The target was the hydrogenase isoenzymes formation protein HypC from Pseudomonadota.

Target sequence: MLPHDHPATCRGGPTRIMCLAIPMQITRIDGDTARAASRGIERDIDLMLVQDQDIALGDFVIVHVGYALQRLDPEEALATWQLLDEMDEGALGHA

Starting nanobody binder, numbered sequentially rather than by an antibody scheme: QVQLQESGGGLVQPGGSLRLSCAASGRAFRVLGMSWFRQAPGKEREFVAVALVEDGATFYADSVQGRFTVSRDDAKNTVYLQMNSLKPEDTAVYYCAIRDTDDEGRATYYWGQGTQVTVSA

Every structure and outcome here is a computed view of the interface, not a laboratory result.

## Mutant 1: G105L and A107H

With G105L and A107H in CDR3, the binder ranked alongside the starting design in predicted binding. Gly105 had made backbone hydrogen bonds to target Arg35 and Asp44, and Ala107 had done so to Asp44. Neither replacement kept a steady contact. The binder shifted, loosening some hydrophobic packing, while its Arg99 gained a salt bridge to target Asp46 and its Tyr109 settled against that aspartate. Gains and losses may have cancelled, and the starting design remained the incumbent, the best so far.

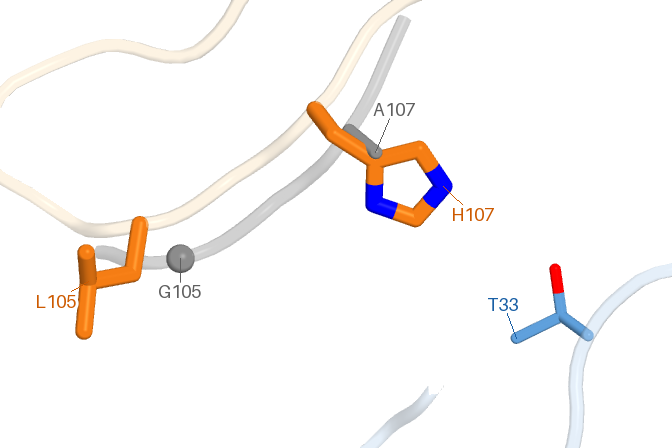
G105L and A107H near target Thr33, with the old binder laid onto the new pose, old side chains in gray, new ones in orange and target residues in blue. The close-ups each come from a single predicted structure, whose polar contacts are dashed; the discussion ignores those that don't recur across predictions.

## Mutant 2: M34G

For binding to the target, M34G was predicted to be neutral. Neither methionine nor glycine at this CDR1 position held a steady contact with HypC, which may explain the tolerance, although the mutant took up a different pose. The incumbent kept Met34.

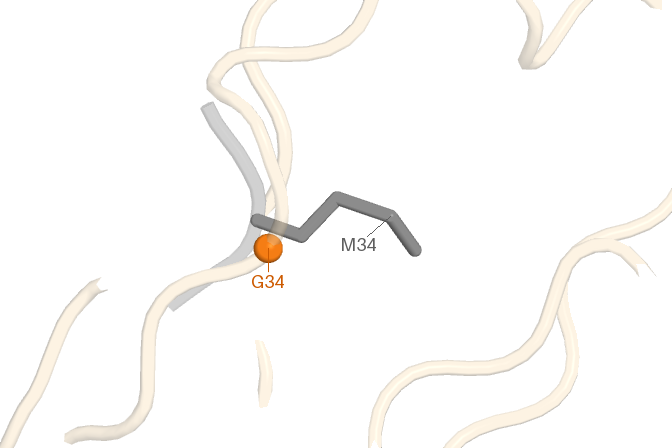
M34G, with the old binder laid onto the new pose and no target residue close enough to draw.

## Mutant 3: V50L

The thing to know about V50L is that it strengthened the modelled interaction with the target. In CDR2, Val50 had rested against target Tyr67. Leu50 kept that contact and also reached target Met48. Leucine is longer by a carbon, so it probably filled the space over this hydrophobic patch more completely. The mutant became the incumbent.

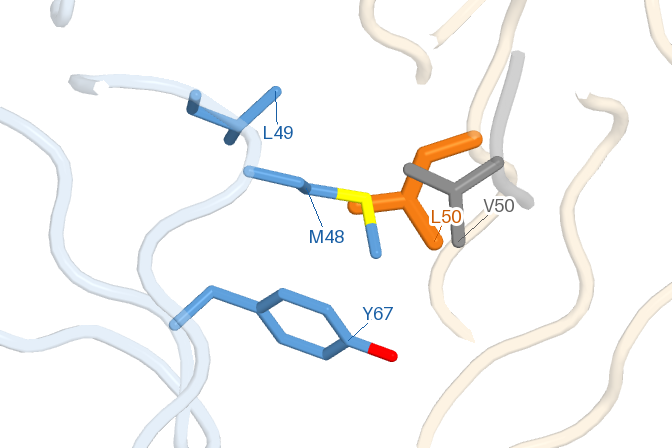
V50L with target Met48, Leu49 and Tyr67.

## Mutant 4: F59L

The bottom line on F59L was far poorer predicted binding. Phe59, in CDR2, had lain against target Leu49 and Leu69. The mutant could not be placed reliably on HypC, so its contacts offered no explanation. Since leucine is also hydrophobic, the result suggested that the size or flat shape of the ring mattered. Phe59 stayed.

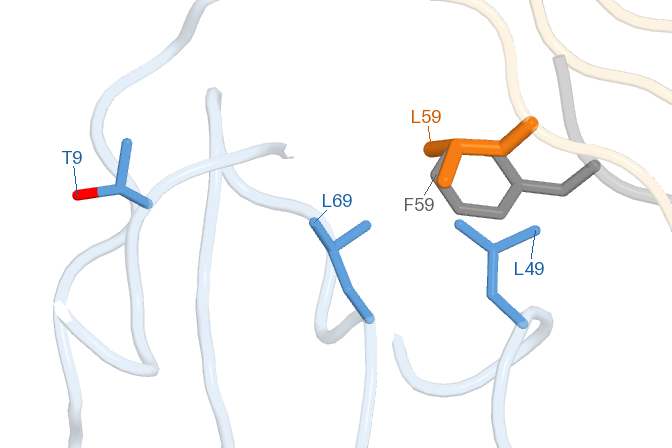
F59L with target Thr9, Leu49 and Leu69.

## Mutant 5: R106Y and A107M

The mutant carrying R106Y and A107M looked, in the prediction, like a better binder than the incumbent. In CDR3, Arg106 had held its positive charge near target Arg28 and Arg35, whereas Tyr106 packed against Arg35. Met107 preserved alanine's backbone hydrogen bond and packing with target Asp44 and extended to Ile45 and Gly66.

Elsewhere, binder Arg99 exchanged its contacts with target Asp44 and Ile45 for a hydrogen bond to Thr33 and a salt bridge to Asp46, and binder Leu32 left target Val65. Relief of charge repulsion and broader packing were both plausible causes, but their shares could not be separated. Both substitutions were carried forward.

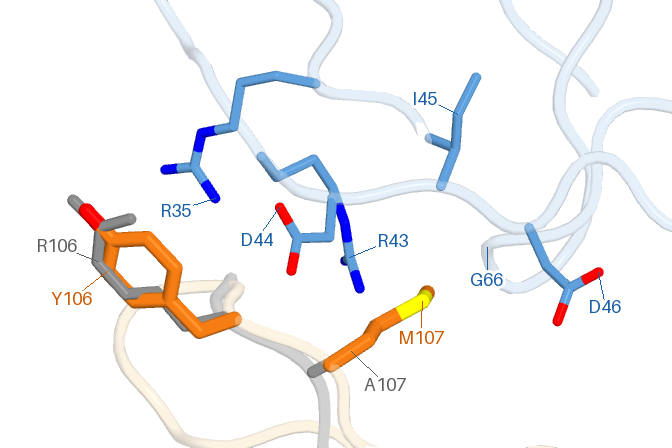
R106Y and A107M with target Arg35, Arg43, Asp44, Ile45, Asp46 and Gly66.

## Mutant 6: G33D and F59Y

The mutant with G33D and F59Y was expected to bind far less tightly than the incumbent. In CDR1, Gly33 had grazed target Tyr67, and Asp33 instead grazed Val65. Tyr59 kept phenylalanine's contact with target Leu69 but lost Leu49. The pose shifted, rearranging the hydrogen bonds of binder Arg99 and taking binder Met107 off target Gly66. Either a new charge or a new hydroxyl beside nonpolar surface could have been costly. Neither substitution was kept.

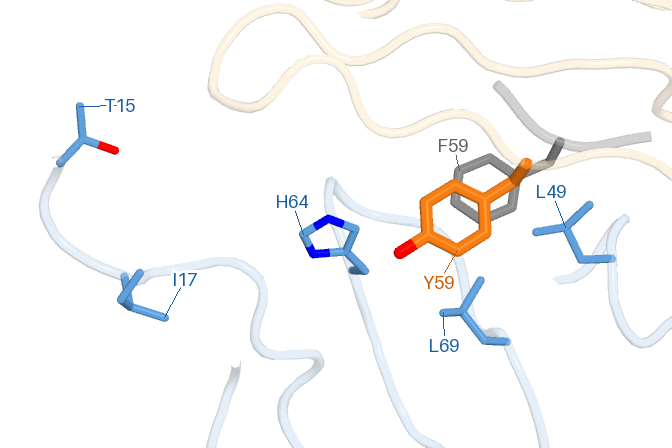
F59Y with target Thr15, Ile17, Leu49, His64 and Leu69.

## Mutant 7: F59V

With F59V, the design ranked below the incumbent in predicted binding. Val59 still met target Leu49 but no longer reached Leu69. A short, branched side chain probably covered this surface less well than a ring. Size alone was not the explanation, however, because the larger leucine had fared worse still. The incumbent stood.

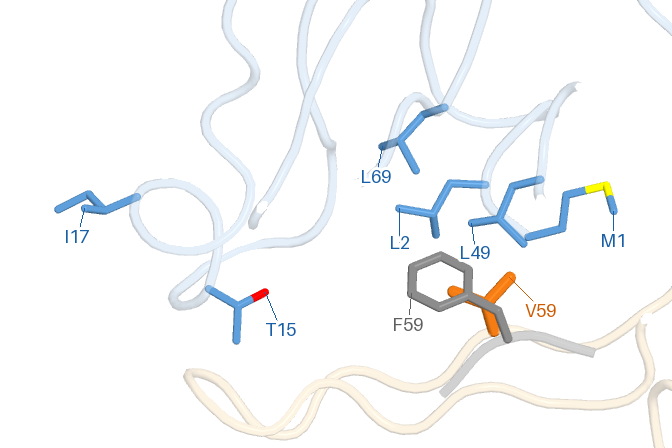
F59V with target Met1, Leu2, Thr15, Ile17, Leu49 and Leu69.

## Mutant 8: E54A

For computed binding to HypC, E54A was neutral. Glu54, in CDR2, had only brushed target Val65, and Ala54 packed against it. A methyl group suits a valine neighbor, but the closer contact brought no advantage, and the carboxylate appeared dispensable. The incumbent retained Glu54.

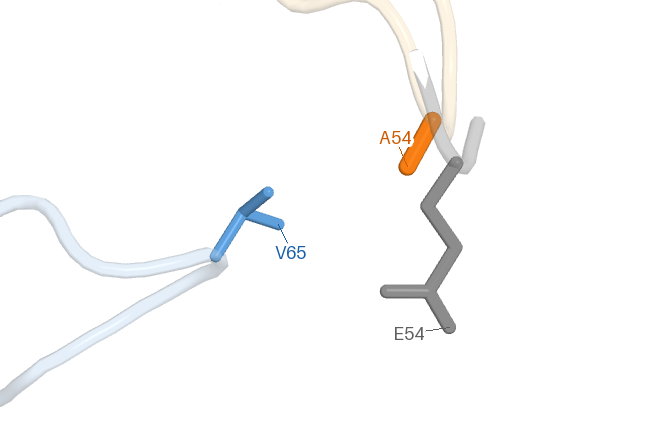
E54A with target Val65.

## Mutant 9: L50S

The thing to know about L50S is that it greatly weakened the predicted interaction. In the incumbent, Leu50 sat against target Leu49 and Tyr67, while the serine mutant had no dependable placement. A small polar side chain presumably left the hydrophobic patch poorly covered, consistent with the earlier gain on going from valine to leucine. Leu50 was retained.

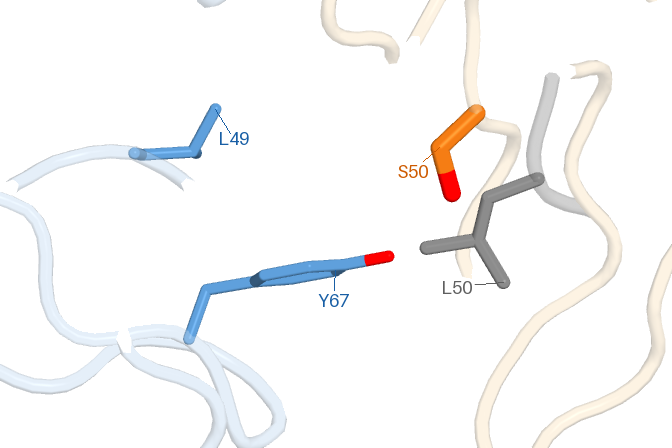
L50S with target Leu49 and Tyr67.

## Mutant 10: Y106E

For Y106E, the bottom line was poorer modelled binding. Tyr106 had leaned on target Arg35, but Glu106 merely skimmed Asp44. The neighboring backbone hydrogen bonds also went, from binder Gly105 to target Arg35 and Asp44 and from binder Met107 to Asp44. Glutamate might seem a natural partner for arginine, yet no salt bridge appeared. Loss of the ring, perhaps with repulsion from Asp44, may have unseated this stretch of CDR3. Tyr106 stayed.

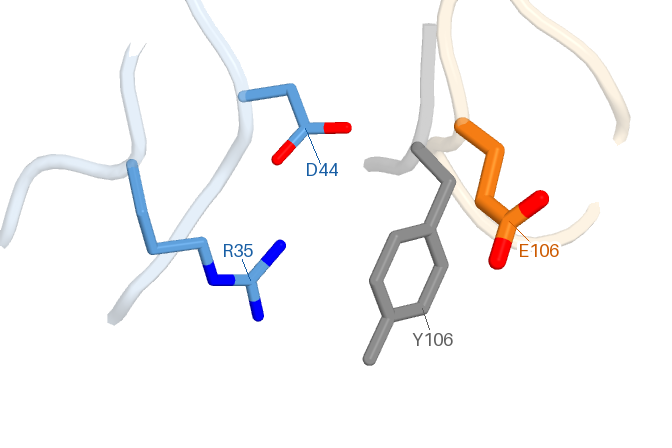
Y106E with target Arg35 and Asp44.

## Mutant 11: R99P

The R99P mutant looked like a worse binder than the incumbent in the prediction. From CDR3, Arg99 had hydrogen-bonded to target Thr33, formed a salt bridge with Asp46 and packed against Tyr67. Pro99 kept only a glancing touch on Tyr67. Binder Leu32 regained target Val65, while binder Met107 lost target Gly66. Proline lacks arginine's reach and charge and also constrains the backbone, any of which could have contributed. The substitution was dropped.

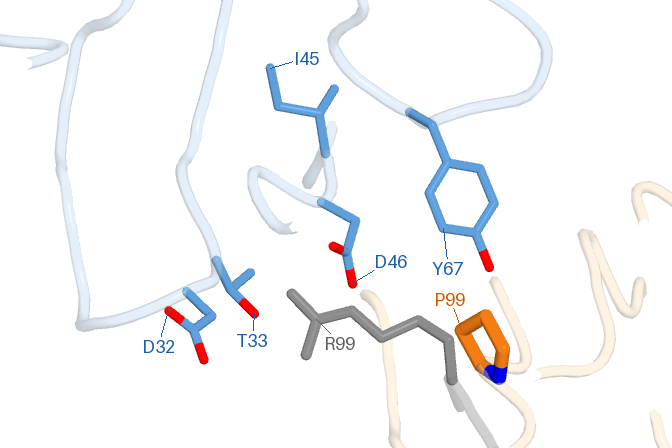
R99P with target Asp32, Thr33, Ile45, Asp46 and Tyr67.

## Mutant 12: M34R and Y109Q

The mutant with M34R and Y109Q was expected to bind more tightly than the incumbent. Arg34 in CDR1, like methionine before it, had no lasting target contact. In CDR3, Tyr109 had hydrogen-bonded to target Asp46, whereas Gln109 only brushed Asp46 and Met48. Binder Met107 gained packing against Asp46. These contacts did not clearly explain the improvement, and neither substitution could be credited alone. Both entered the new incumbent.

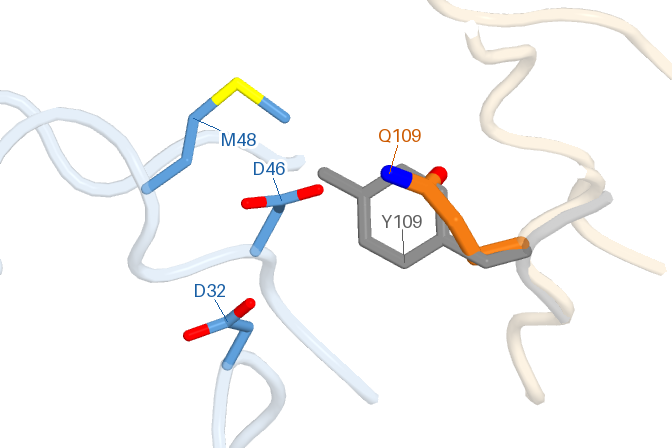
Y109Q with target Asp32, Asp46 and Met48.

## Mutant 13: G33F and M107G

With G33F and M107G, the design fell far below the incumbent in predicted binding. Gly33 had lain at the edge of target Tyr67. Met107 had made a backbone hydrogen bond to target Asp44 and packed across Asp44, Ile45, Asp46 and Gly66. No trustworthy pose emerged for the mutant. Phenylalanine may have crowded the interface, or glycine may have removed packing and made CDR3 too flexible. The pair was discarded.

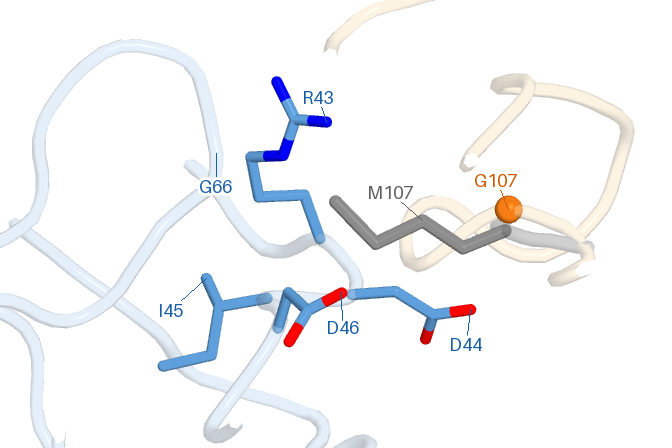
M107G, with the mutant laid onto the earlier design's pose beside target Arg43, Asp44, Ile45, Asp46 and Gly66.

## Mutant 14: D55M and R99Y

For binding to the target, D55M together with R99Y was predicted to be strongly detrimental. Asp55, in CDR2, had hydrogen-bonded to target His64, and Arg99 had engaged target Thr33, Asp46 and Tyr67. The mutant's placement was too uncertain to assign contacts. Methionine is a poor hydrogen-bond partner and tyrosine cannot replace a salt bridge, so both changes were suspect. The incumbent was unchanged.

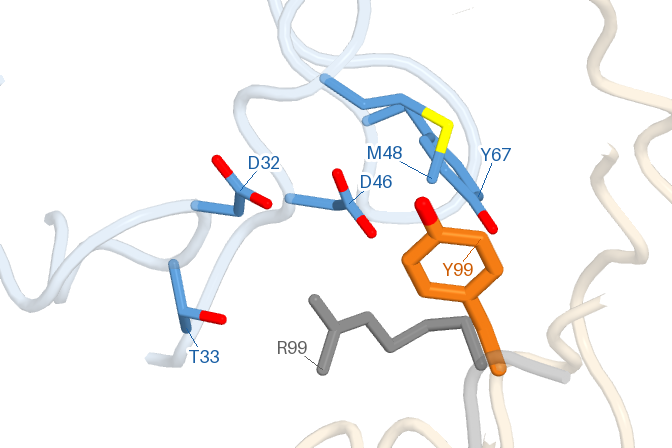
R99Y, with the mutant laid onto the earlier design's pose beside target Asp32, Thr33, Asp46, Met48 and Tyr67.

## Mutant 15: F59H

The thing to know about F59H is that it left the predicted strength of the interaction about the same. His59 kept target Leu49 but not Leu69, and binder Leu52 lost target Val65. Valine at position 59 had also lost Leu69 and had fared worse, so that contact alone could not account for the outcomes. A flat aromatic ring seemed the better explanation, with tyrosine unresolved because it had been tested only alongside G33D. The incumbent kept Phe59.

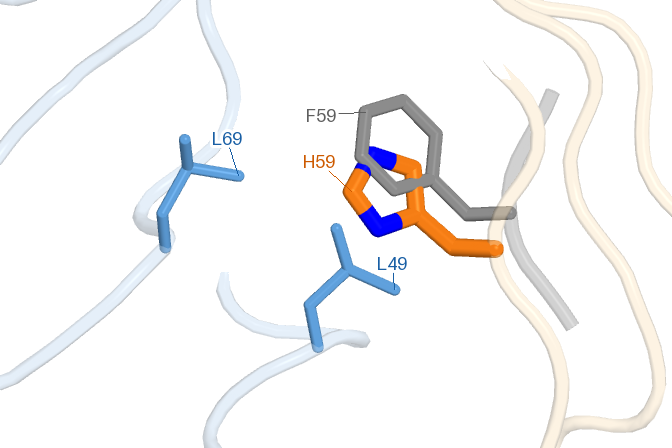
F59H with target Leu49 and Leu69.

## Mutant 16: L50I and D55E

The bottom line on L50I with D55E was much poorer computed binding. Leu50 had touched target Met48, Leu49 and Tyr67, but Ile50 held only Tyr67. Glu55 preserved the hydrogen bond to target His64 and added packing there, while binder Gly105 lost its backbone bond to target Arg35. Isoleucine, like valine, branches close to the backbone and may have fitted the patch poorly, though the longer acid at 55 could not be cleared of blame. Neither substitution was adopted.

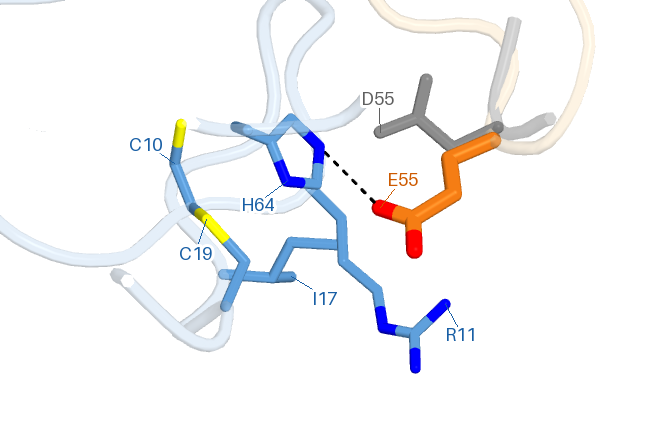
D55E with target Cys10, Arg11, Ile17, Cys19 and His64.

## Mutant 17: D55S and G105S

The mutant with D55S and G105S looked, as modelled, like a far worse binder than the incumbent. Ser55 lost aspartate's hydrogen bond to target His64 and only grazed that residue and Arg11. Ser105 kept glycine's backbone bonds to target Arg35 and Asp44 and added contact with Arg43. The missing bond to His64 was the more visible candidate, but replacing a flexible glycine could also have strained the loop. The incumbent stood.

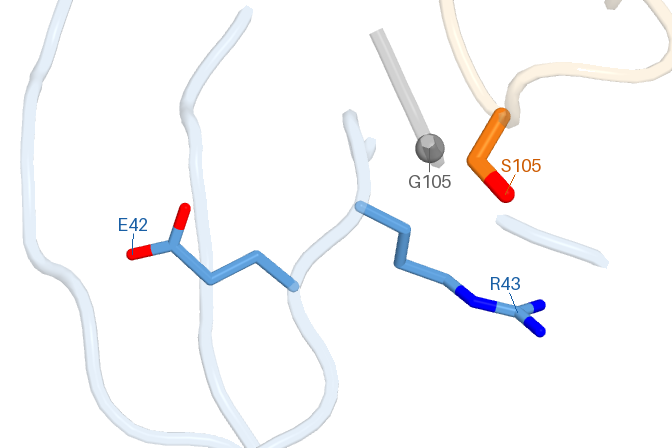
G105S with target Glu42 and Arg43.

## The final design and what HypC favored

The best design was mutant 12, which carried M34R, V50L, R106Y, A107M and Y109Q. Its predicted binding was far better than that of the starting design, and its interface was modelled with moderate confidence.

Final sequence: QVQLQESGGGLVQPGGSLRLSCAASGRAFRVLGRSWFRQAPGKEREFVALALVEDGATFYADSVQGRFTVSRDDAKNTVYLQMNSLKPEDTAVYYCAIRDTDDEGYMTQYWGQGTQVTVSA

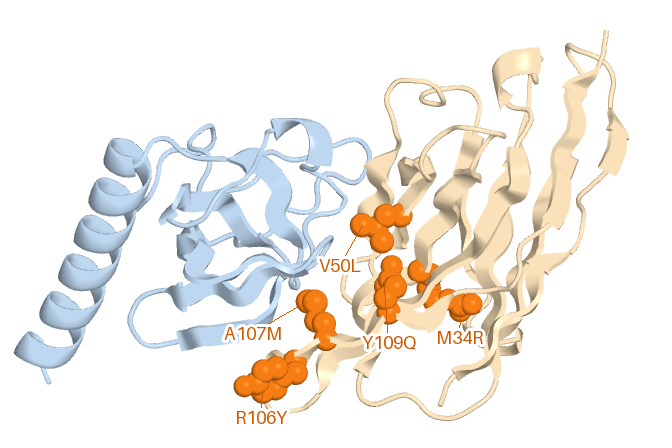
The whole final complex, with the target in pale blue, the binder in pale orange and the side chains that differ from the start as orange spheres.

The predictions favored close hydrophobic cover of target Met48, Leu49, Tyr67 and Leu69. On the binder, this meant leucine at 50 and a flat ring at 59, either phenylalanine or histidine, supported by Leu52 and framework Phe37 and Phe47. Nearby, binder Asp55 supplied a hydrogen bond to target His64. Every mutant that replaced it fared far worse, though each also carried another substitution.

In CDR3, the predictions favored Arg99 as a long, positive partner for target Asp46 and Thr33. They also favored the segment Gly105, Tyr106 and Met107, which combined backbone hydrogen bonds to target Arg35 and Asp44 with a ring against Arg35 and a long nonpolar side chain across Ile45 and Gly66. Binder positions 34 and 54 were more permissive.

The binder changes to avoid, on these predictions, were small or β-branched residues at 50, leucine or valine at 59, proline at 99 and glutamate at 106. Charge or bulk at 33 also warranted caution, although that evidence came only from paired substitutions.